An arginine on one of the target's helices sat where the antibody's third light-chain loop came down, with a phenylalanine lying against it and a glycine's backbone hydrogen-bonded to it. The target was a DUF4348 domain-containing protein from an unclassified Prevotella, and the binder was an antibody Fv. All structures and binding effects described here were computed, and none has been measured.

Target sequence: MDQQMETLDGFATSYFNYDFRTAAKFCTPESEKWLRYEASQMKKSDVERLVAKKYGASYVVNSIEKQSDSLSIATLEVYDYYINATIDSMGHEESKITFMIPMCYQDKQWLVTLKRPLRPRRVQR

Starting antibody: VH: EVQLVESGGGLVQPGGSLRLSCAASGFTFRGSHMSWVRQAPGKGPEWVANIFYSGSSKHYVDSVKGRFTISRDNAKNSLYLQMNSLRAEDTAVYYCARSIAGLLLSFYWGQGTLVTVSS VL: DIQMTQSPSSLSASVGDRVTVTCRASEFITFFLNWYQQKPGKAPKVLIYAAELLQSGVPSRFSGSGSGTDFTLTISSLQPEDFATYYCQQGLFGNPTFGQGTKLEIK

Predicted structure:
Amino acid sequence: MDQQMETLDGFATSYFNYDFRTAAKFCTPESEKWLRYEASQMKKSDVERLVAKKYGASYVVNSIEKQSDSLSIATLEVYDYYINATIDSMGHEESKITFMIPMCYQDKQWLVTLKRPLRPRRVQR
Amino acid sequence: EVQLVESGGGLVQPGGSLRLSCAASGFTFRGSHMSWVRQAPGKGPEWVANIFYSGSSKHYVDSVKGRFTISRDNAKNSLYLQMNSLRAEDTAVYYCARSIAGLLLSFYWGQGTLVTVSS
Amino acid sequence: DIQMTQSPSSLSASVGDRVTVTCRASEFITFFLNWYQQKPGKAPKVLIYAAELLQSGVPSRFSGSGSGTDFTLTISSLQPEDFATYYCQQGLFGNPTFGQGTKLEIK
């Protein structure tokens, strides 16, 4: 398994299961503030719902598009993802949802690079 | 009912090896992150290692890196800890634990298996 | 790693007493803190998660509070089965870490 795929796997298996401490190990240092931001947005009801989940979230990689020698975007389909509560809605599970994960080559390795909170890609028909 | 049953503990000399096993039932094992936590006599618990539900991501406390290997077999609902180059300070009860979402370590614990490392 | 400091280290109380145990984290952990109960010869058992949420099957005399760095476990009226050691544990960032424990003894 190449290093880019190891990083993507480590990030996806941790981030989409709300393990932000482990996810940070697969990210650029500048990404950590966005992981801390995501943790700060959780409500206690979200934790309660995560405790009740039968399955953790899983994923498949749809594509990895090279943007340059040092930049890529991975498109993932994520299954059984819990979407945390917002001001306007309660948290809930999605059976299938798409994310685009930016990655960069830095410090002799591929890392996930977050410049903003990750949000799902809107599903097109 | 969640059940976690550890086995494989025993007395071993420093530098020796042991393989711990944990049989899981009463929950969807292949969907759960799992951990090993140890507790030395008279001390509080110490997290040792965790492994994601898929078996891909593995993490260890610094004191065991390079010596211990966590693994799982989702077809057998089993968790393992291979312990090599054992030291006296590894003496502890080792617990298998179901972790939830990384945020919540060790929601359910087994009863533990004792590892004693001495000459 | 984030250090978790419990106070007091031990406590003597009588059946029916209200007791309070505190836990302090070395850095801000929001509400990502668990409380465990451990009886001699037994594994720890989770009582409280996310600082205040009661685990299924835990009696309502147990409650948790706090956020940030300072957390409290309260037992409103001690029962004979509550004499045990209590641990807090954080899991927000870094390695998961436990407090050193508070031993609750019968007076």

Antibody residues carry H: or L: for the heavy or light chain, and target residues, such as that arginine, R21, have no prefix. Numbering runs sequentially along each chain and follows no antibody scheme. Each step made its swaps on the parent sequence, meaning the best design up to that point.

Step 1 combined H:L104F, L:E52W, L:L53D and L:F93Y, which seemed to diminish predicted affinity sharply. In the parent sequence, H:L104 in CDR-H3 rested on V47 and V51, and L:F93 in CDR-L3 lay against R21 and R36. In CDR-L2, L:E52 formed a salt bridge with K44, while L:L53 touched K44 and E48. The variant could not be placed reliably, so its contacts were unknown. Removing the salt bridge and putting an acid near E48 were both plausible costs, but no single swap could be blamed.

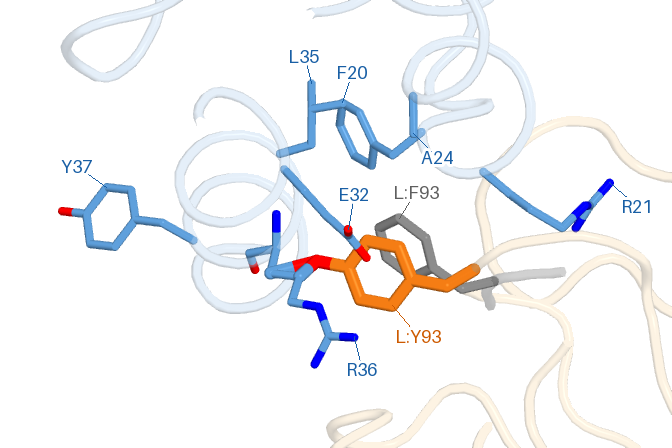
L:F93Y among target residues including R21, E32 and R36, with the old side chain in gray, the new one in orange and the target's residues in blue. Throughout, dashed lines are the polar contacts of just the one model drawn; the text follows the consensus of the predictions, so the two can differ.

Step 2 tried L:F93D alone, and what it did to predicted binding was reduce it. An acid might look like a natural partner for R21 and R36, but arginine also offers a greasy stem and a flat face for a ring to lie against. Aspartate probably gave up that packing, and no dependable bound structure emerged to show a salt bridge in return.

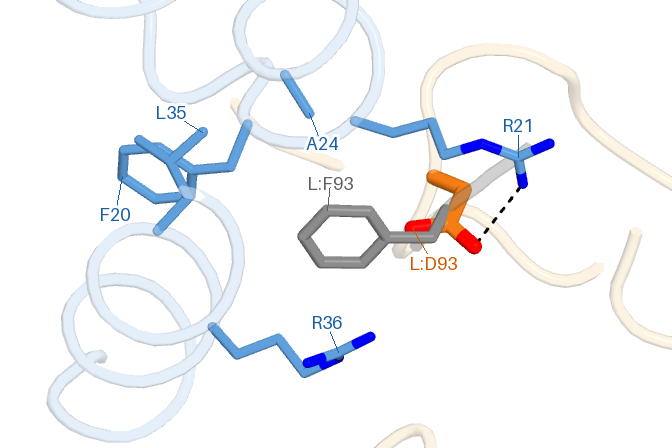
L:F93D with the target's F20, R21, A24, L35 and R36.

Step 3 was L:G94I, which, per the model, probably impaired recognition of the target severely. This was the CDR-L3 glycine whose backbone bonded to R21. The variant's position was uncertain, but a bulky, branched isoleucine could have crowded the site or prevented the loop from bending as that bond required.

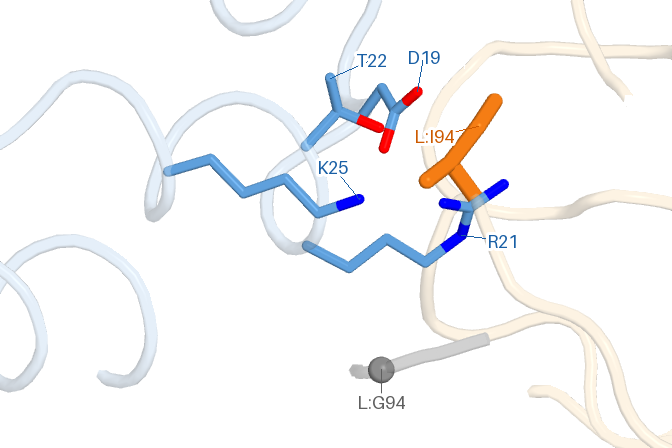
L:G94I laid onto the earlier design's pose, near the target's D19, R21, T22 and K25.

Step 4 brought H:G31N, H:L104E, L:E27F and L:F32Y, and against the parent sequence it likely lost on computed binding. H:G31 had shared a backbone hydrogen bond with G56, while in CDR-L1, L:E27 had grazed R36 and L:F32 had leaned on M42. Replacing H:L104 with a charge beside the nonpolar V47 and V51 was the natural suspect, though four swaps and an unresolved pose left that a guess.

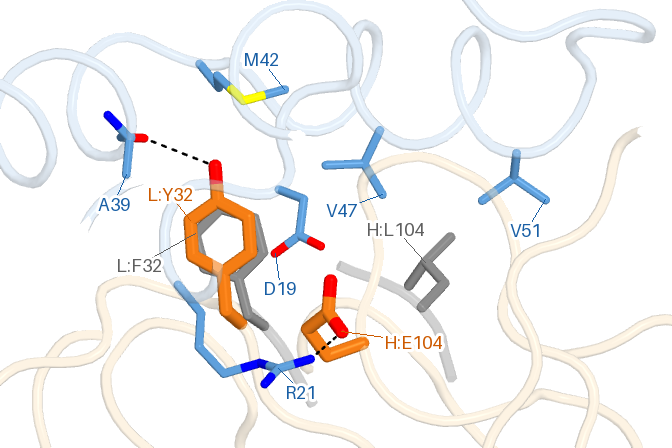
H:L104E and L:F32Y with target residues including A39, M42, V47 and V51.

Step 5, L:F93E, probably left the antibody binding less tightly in the model. Glutamate reaches further than aspartate, yet it too gave no trustworthy complex. The result suggested again that opposite charge was a poor substitute for a ring against R21 and R36.

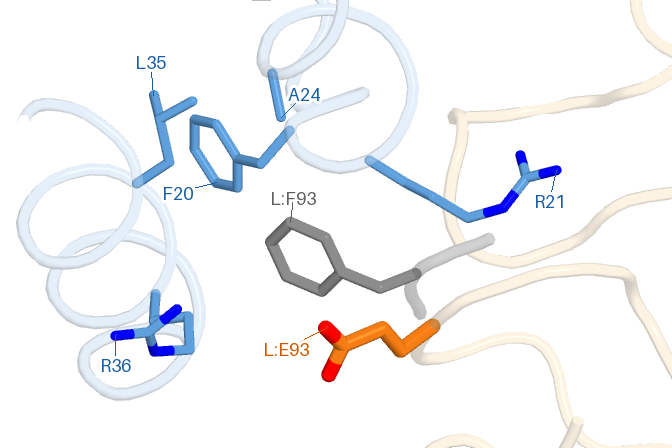
L:F93E beside the target's F20, R21, A24, L35 and R36.

Under step 6's swaps, H:T28I, H:Y53N, H:L103V and L:Y49R, interaction with the target was predicted to be disfavoured. H:T28 had touched Y55, and H:Y53 had bonded to the backbone of A57. H:L103 in CDR-H3 had nestled against Y18 and M42, and the framework residue L:Y49 had covered V47 and V51. Shortening the leucine and bringing a charge to the valines may both have spoiled nonpolar packing, although the new contacts could not be established.

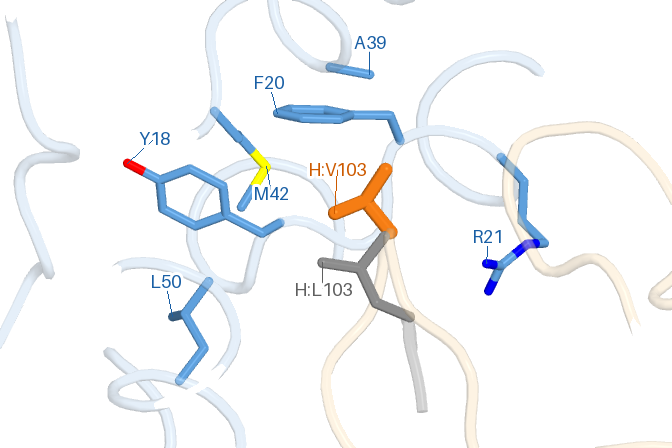
H:L103V among target residues including Y18, M42 and L50.

Step 7 made H:Y53F, H:F107L, L:Y49F and L:L53Y, which together seemed to cut modelled affinity steeply. These looked like mild swaps, but they stripped hydroxyls from the tyrosines near A57 and the two valines, and added bulk beside K44 and E48. H:F107 had no lasting target contact, so any effect there was probably indirect, perhaps through the shape of CDR-H3. Without a credible pose, the cause stayed open.

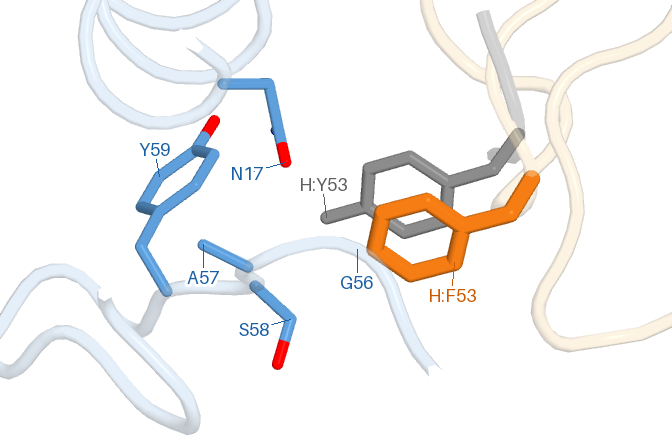
H:Y53F near the target's N17, G56, A57, S58 and Y59.

Step 8 grouped H:R30V, H:F107P, L:F31H and L:F32I, and its effect on predicted binding was a large reduction. H:R30 had hydrogen-bonded to Y55. In CDR-L1, L:F31 had spread across M42, K43, K44 and V47, with L:F32 joining it on M42. Histidine and isoleucine offer less flat, greasy surface, and proline might have distorted CDR-H3, but the variant found no clear seat on the target to test either idea.

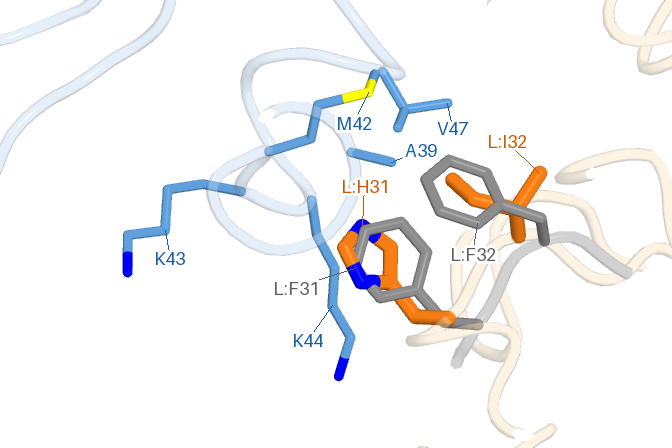
L:F31H and L:F32I with the target's A39, M42, K43, K44 and V47.

Step 9 was H:G31S, and per the model it probably left recognition intact. The CDR-H1 glycine's backbone bond to G56 gave way to glancing contact between the serine and K54, Y55 and G56, and H:Y53 also lost its bond to A57. Those bonds were apparently dispensable, but a tie did not replace the parent sequence.

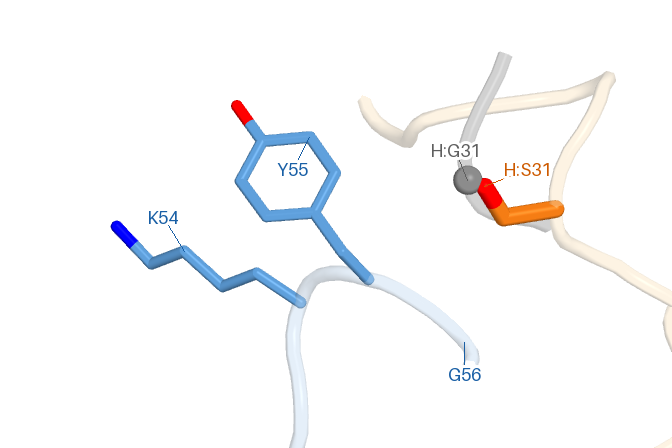
H:G31S next to the target's K54, Y55 and G56.

Step 10 tried L:F93N, which likely lost to the parent sequence on predicted binding. Asparagine is neutral, and like the two acids it yielded no convincing pose. That pointed to the missing ring against R21 and R36, more than to negative charge, as the shared problem.

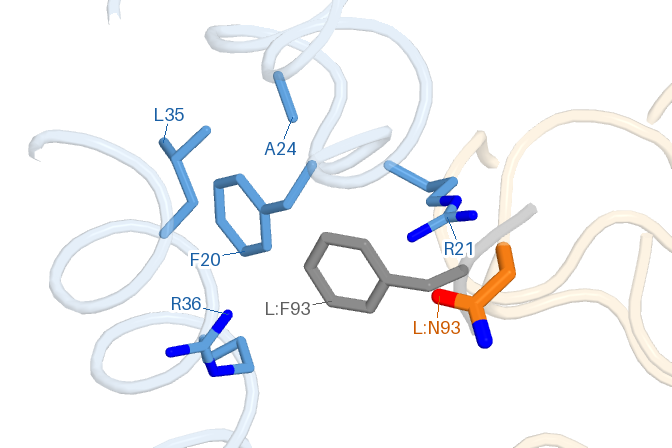
L:F93N among the target's F20, R21, A24, L35 and R36.

Step 11, H:S56N, probably left the modelled antibody binding about as tightly as before. The CDR-H2 serine had hydrogen-bonded to D9, whereas asparagine only brushed it. Such bonds can be worth little when water can take over, which may have been the case here. The swap was not kept.

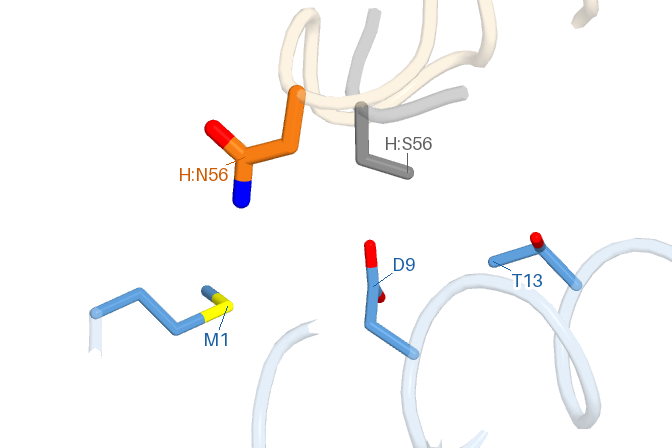
H:S56N near the target's M1, D9 and T13.

Under step 12's swaps, H:G31N, H:A101R, L:E52D and L:L92F, interaction was predicted to be strongly favoured, and all four entered the parent sequence. In CDR-L3, L:L92 had only skimmed R21 and A39, but L:F92 settled onto A39, whose small side chain leaves room for a ring. In CDR-H3, H:A101 had hardly reached N17, whereas the longer H:R101 lay against V51. L:D52 preserved the salt bridge to K44, and H:N31 held no steady contact, giving up the bond to G56.

The whole antibody also shifted. H:F52 moved from T13 and S14 onto G10 and F26, H:Y53 gained a hydrogen bond to D9, and H:T28 left Y55. The added packing and the new seating plausibly explained the gain, but no swap could be credited alone.

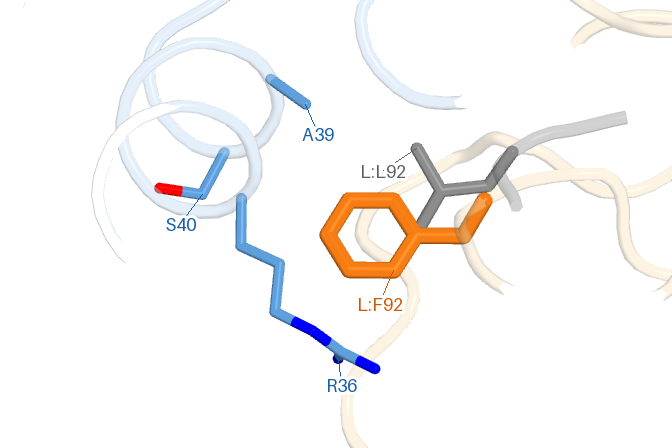
L:L92F with the target's R36, A39 and S40.

Step 13 made L:F32Y, which seemed to enhance predicted affinity and was carried forward. The phenylalanine had rested on M42, while the tyrosine lay against A39 and hydrogen-bonded to its backbone. L:F93 gained contact with A39 too. Keeping the ring while adding a hydroxyl appeared to suit this spot. The same swap had been part of the losing step 4, where its companions or the different parent sequence may have hidden its value.

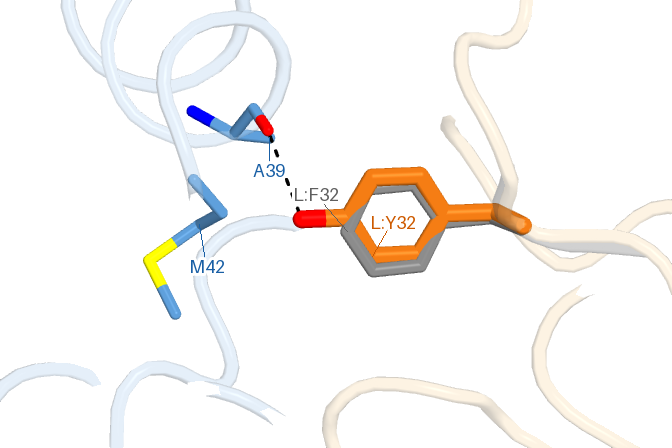
L:F32Y beside the target's A39 and M42.

Step 14 tried L:F93T, and what it did to computed binding was reduce it greatly. By now the phenylalanine occupied a pocket lined by F20, R21, A24, L35, R36 and A39. Threonine traded all that for a hydrogen bond to E32. Elsewhere, the backbone of H:G102 released R21, H:S56 left E6, and L:Y49 left V51. The ring apparently helped steady the wider interface as well as filling its own pocket.

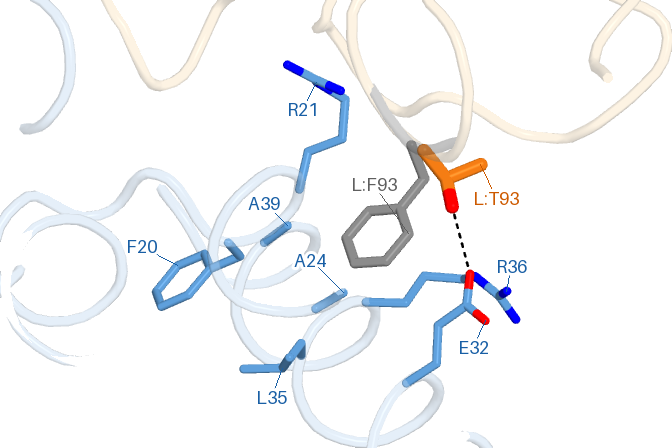
L:F93T among target residues including R21, E32, R36 and A39.

Step 15 combined H:F52S, H:Y53P, H:L103G and L:L53R, which, per the model, probably impaired recognition badly. H:F52 had lain on G10, T22 and F26, and H:Y53 had bonded to D9, but neither replacement kept a steady contact. Glycine gave up H:L103's hold on Y18 and L50 and merely grazed R21. The antibody shifted, parting H:R101 from V51 and H:L105 from R21. New contacts, including a salt bridge from L:R53 to E48 and a hydrogen bond from H:S54 to D9, apparently could not repay so much lost packing.

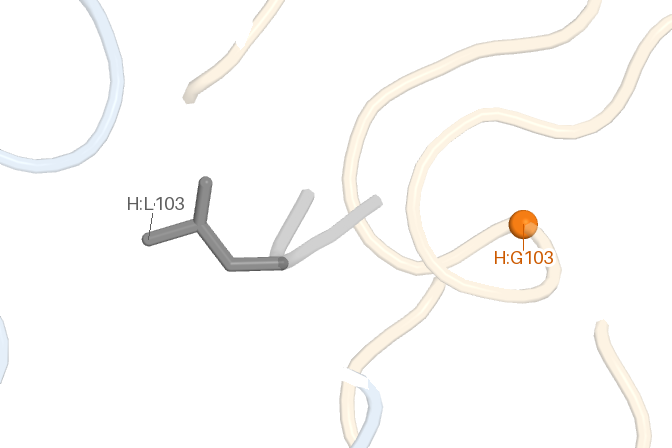
H:L103G with the old binder laid onto the new pose, and no target residue close enough to be drawn.

The best design overall was the one from step 13. It carried H:G31N, H:A101R, L:F32Y, L:E52D and L:L92F, had a confidently modelled interface, and was predicted to bind far better than the starting antibody.

Final antibody: VH: EVQLVESGGGLVQPGGSLRLSCAASGFTFRNSHMSWVRQAPGKGPEWVANIFYSGSSKHYVDSVKGRFTISRDNAKNSLYLQMNSLRAEDTAVYYCARSIRGLLLSFYWGQGTLVTVSS VL: DIQMTQSPSSLSASVGDRVTVTCRASEFITFYLNWYQQKPGKAPKVLIYAADLLQSGVPSRFSGSGSGTDFTLTISSLQPEDFATYYCQQGFFGNPTFGQGTKLEIK

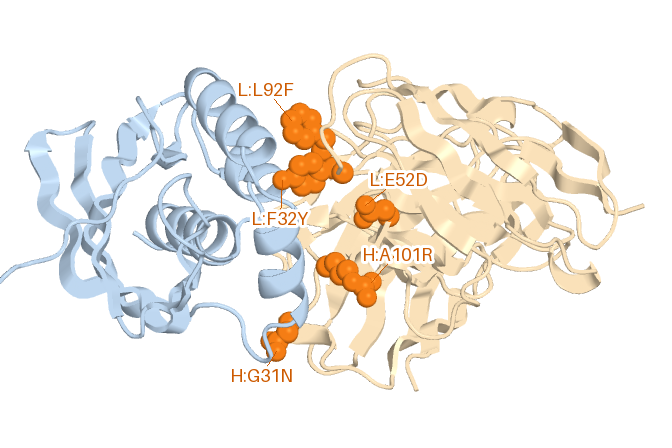
The whole final complex, with the target in pale blue, the binder in pale orange and the side chains that differ from the start as orange spheres.

What the predictions favoured most clearly was a set of light-chain rings on the surface around R21, R36 and A39. L:F93 did best as phenylalanine, with every small or acidic replacement faring worse. Its neighbour L:G94 did far better as glycine than as isoleucine, and L:Y32 supplied a ring with a hydroxyl for the backbone of A39. Single swaps supported each of those preferences.

The evidence for the rest came from contacts and grouped swaps, so it was less direct. It favoured rings at L:F31, L:F92 and H:F52, leucines at H:L103 and H:L104 for Y18, L50 and V47, a long side chain at H:R101 for V51, a hydrogen-bonding partner for D9 at H:Y53, and an acid at L:D52 facing K44. The hydrogen bonds first made by H:G31 and H:S56 looked expendable. Above all, the predictions argued against trading a well-seated ring or leucine for a small or charged residue, even when the trade brought a new hydrogen bond or salt bridge.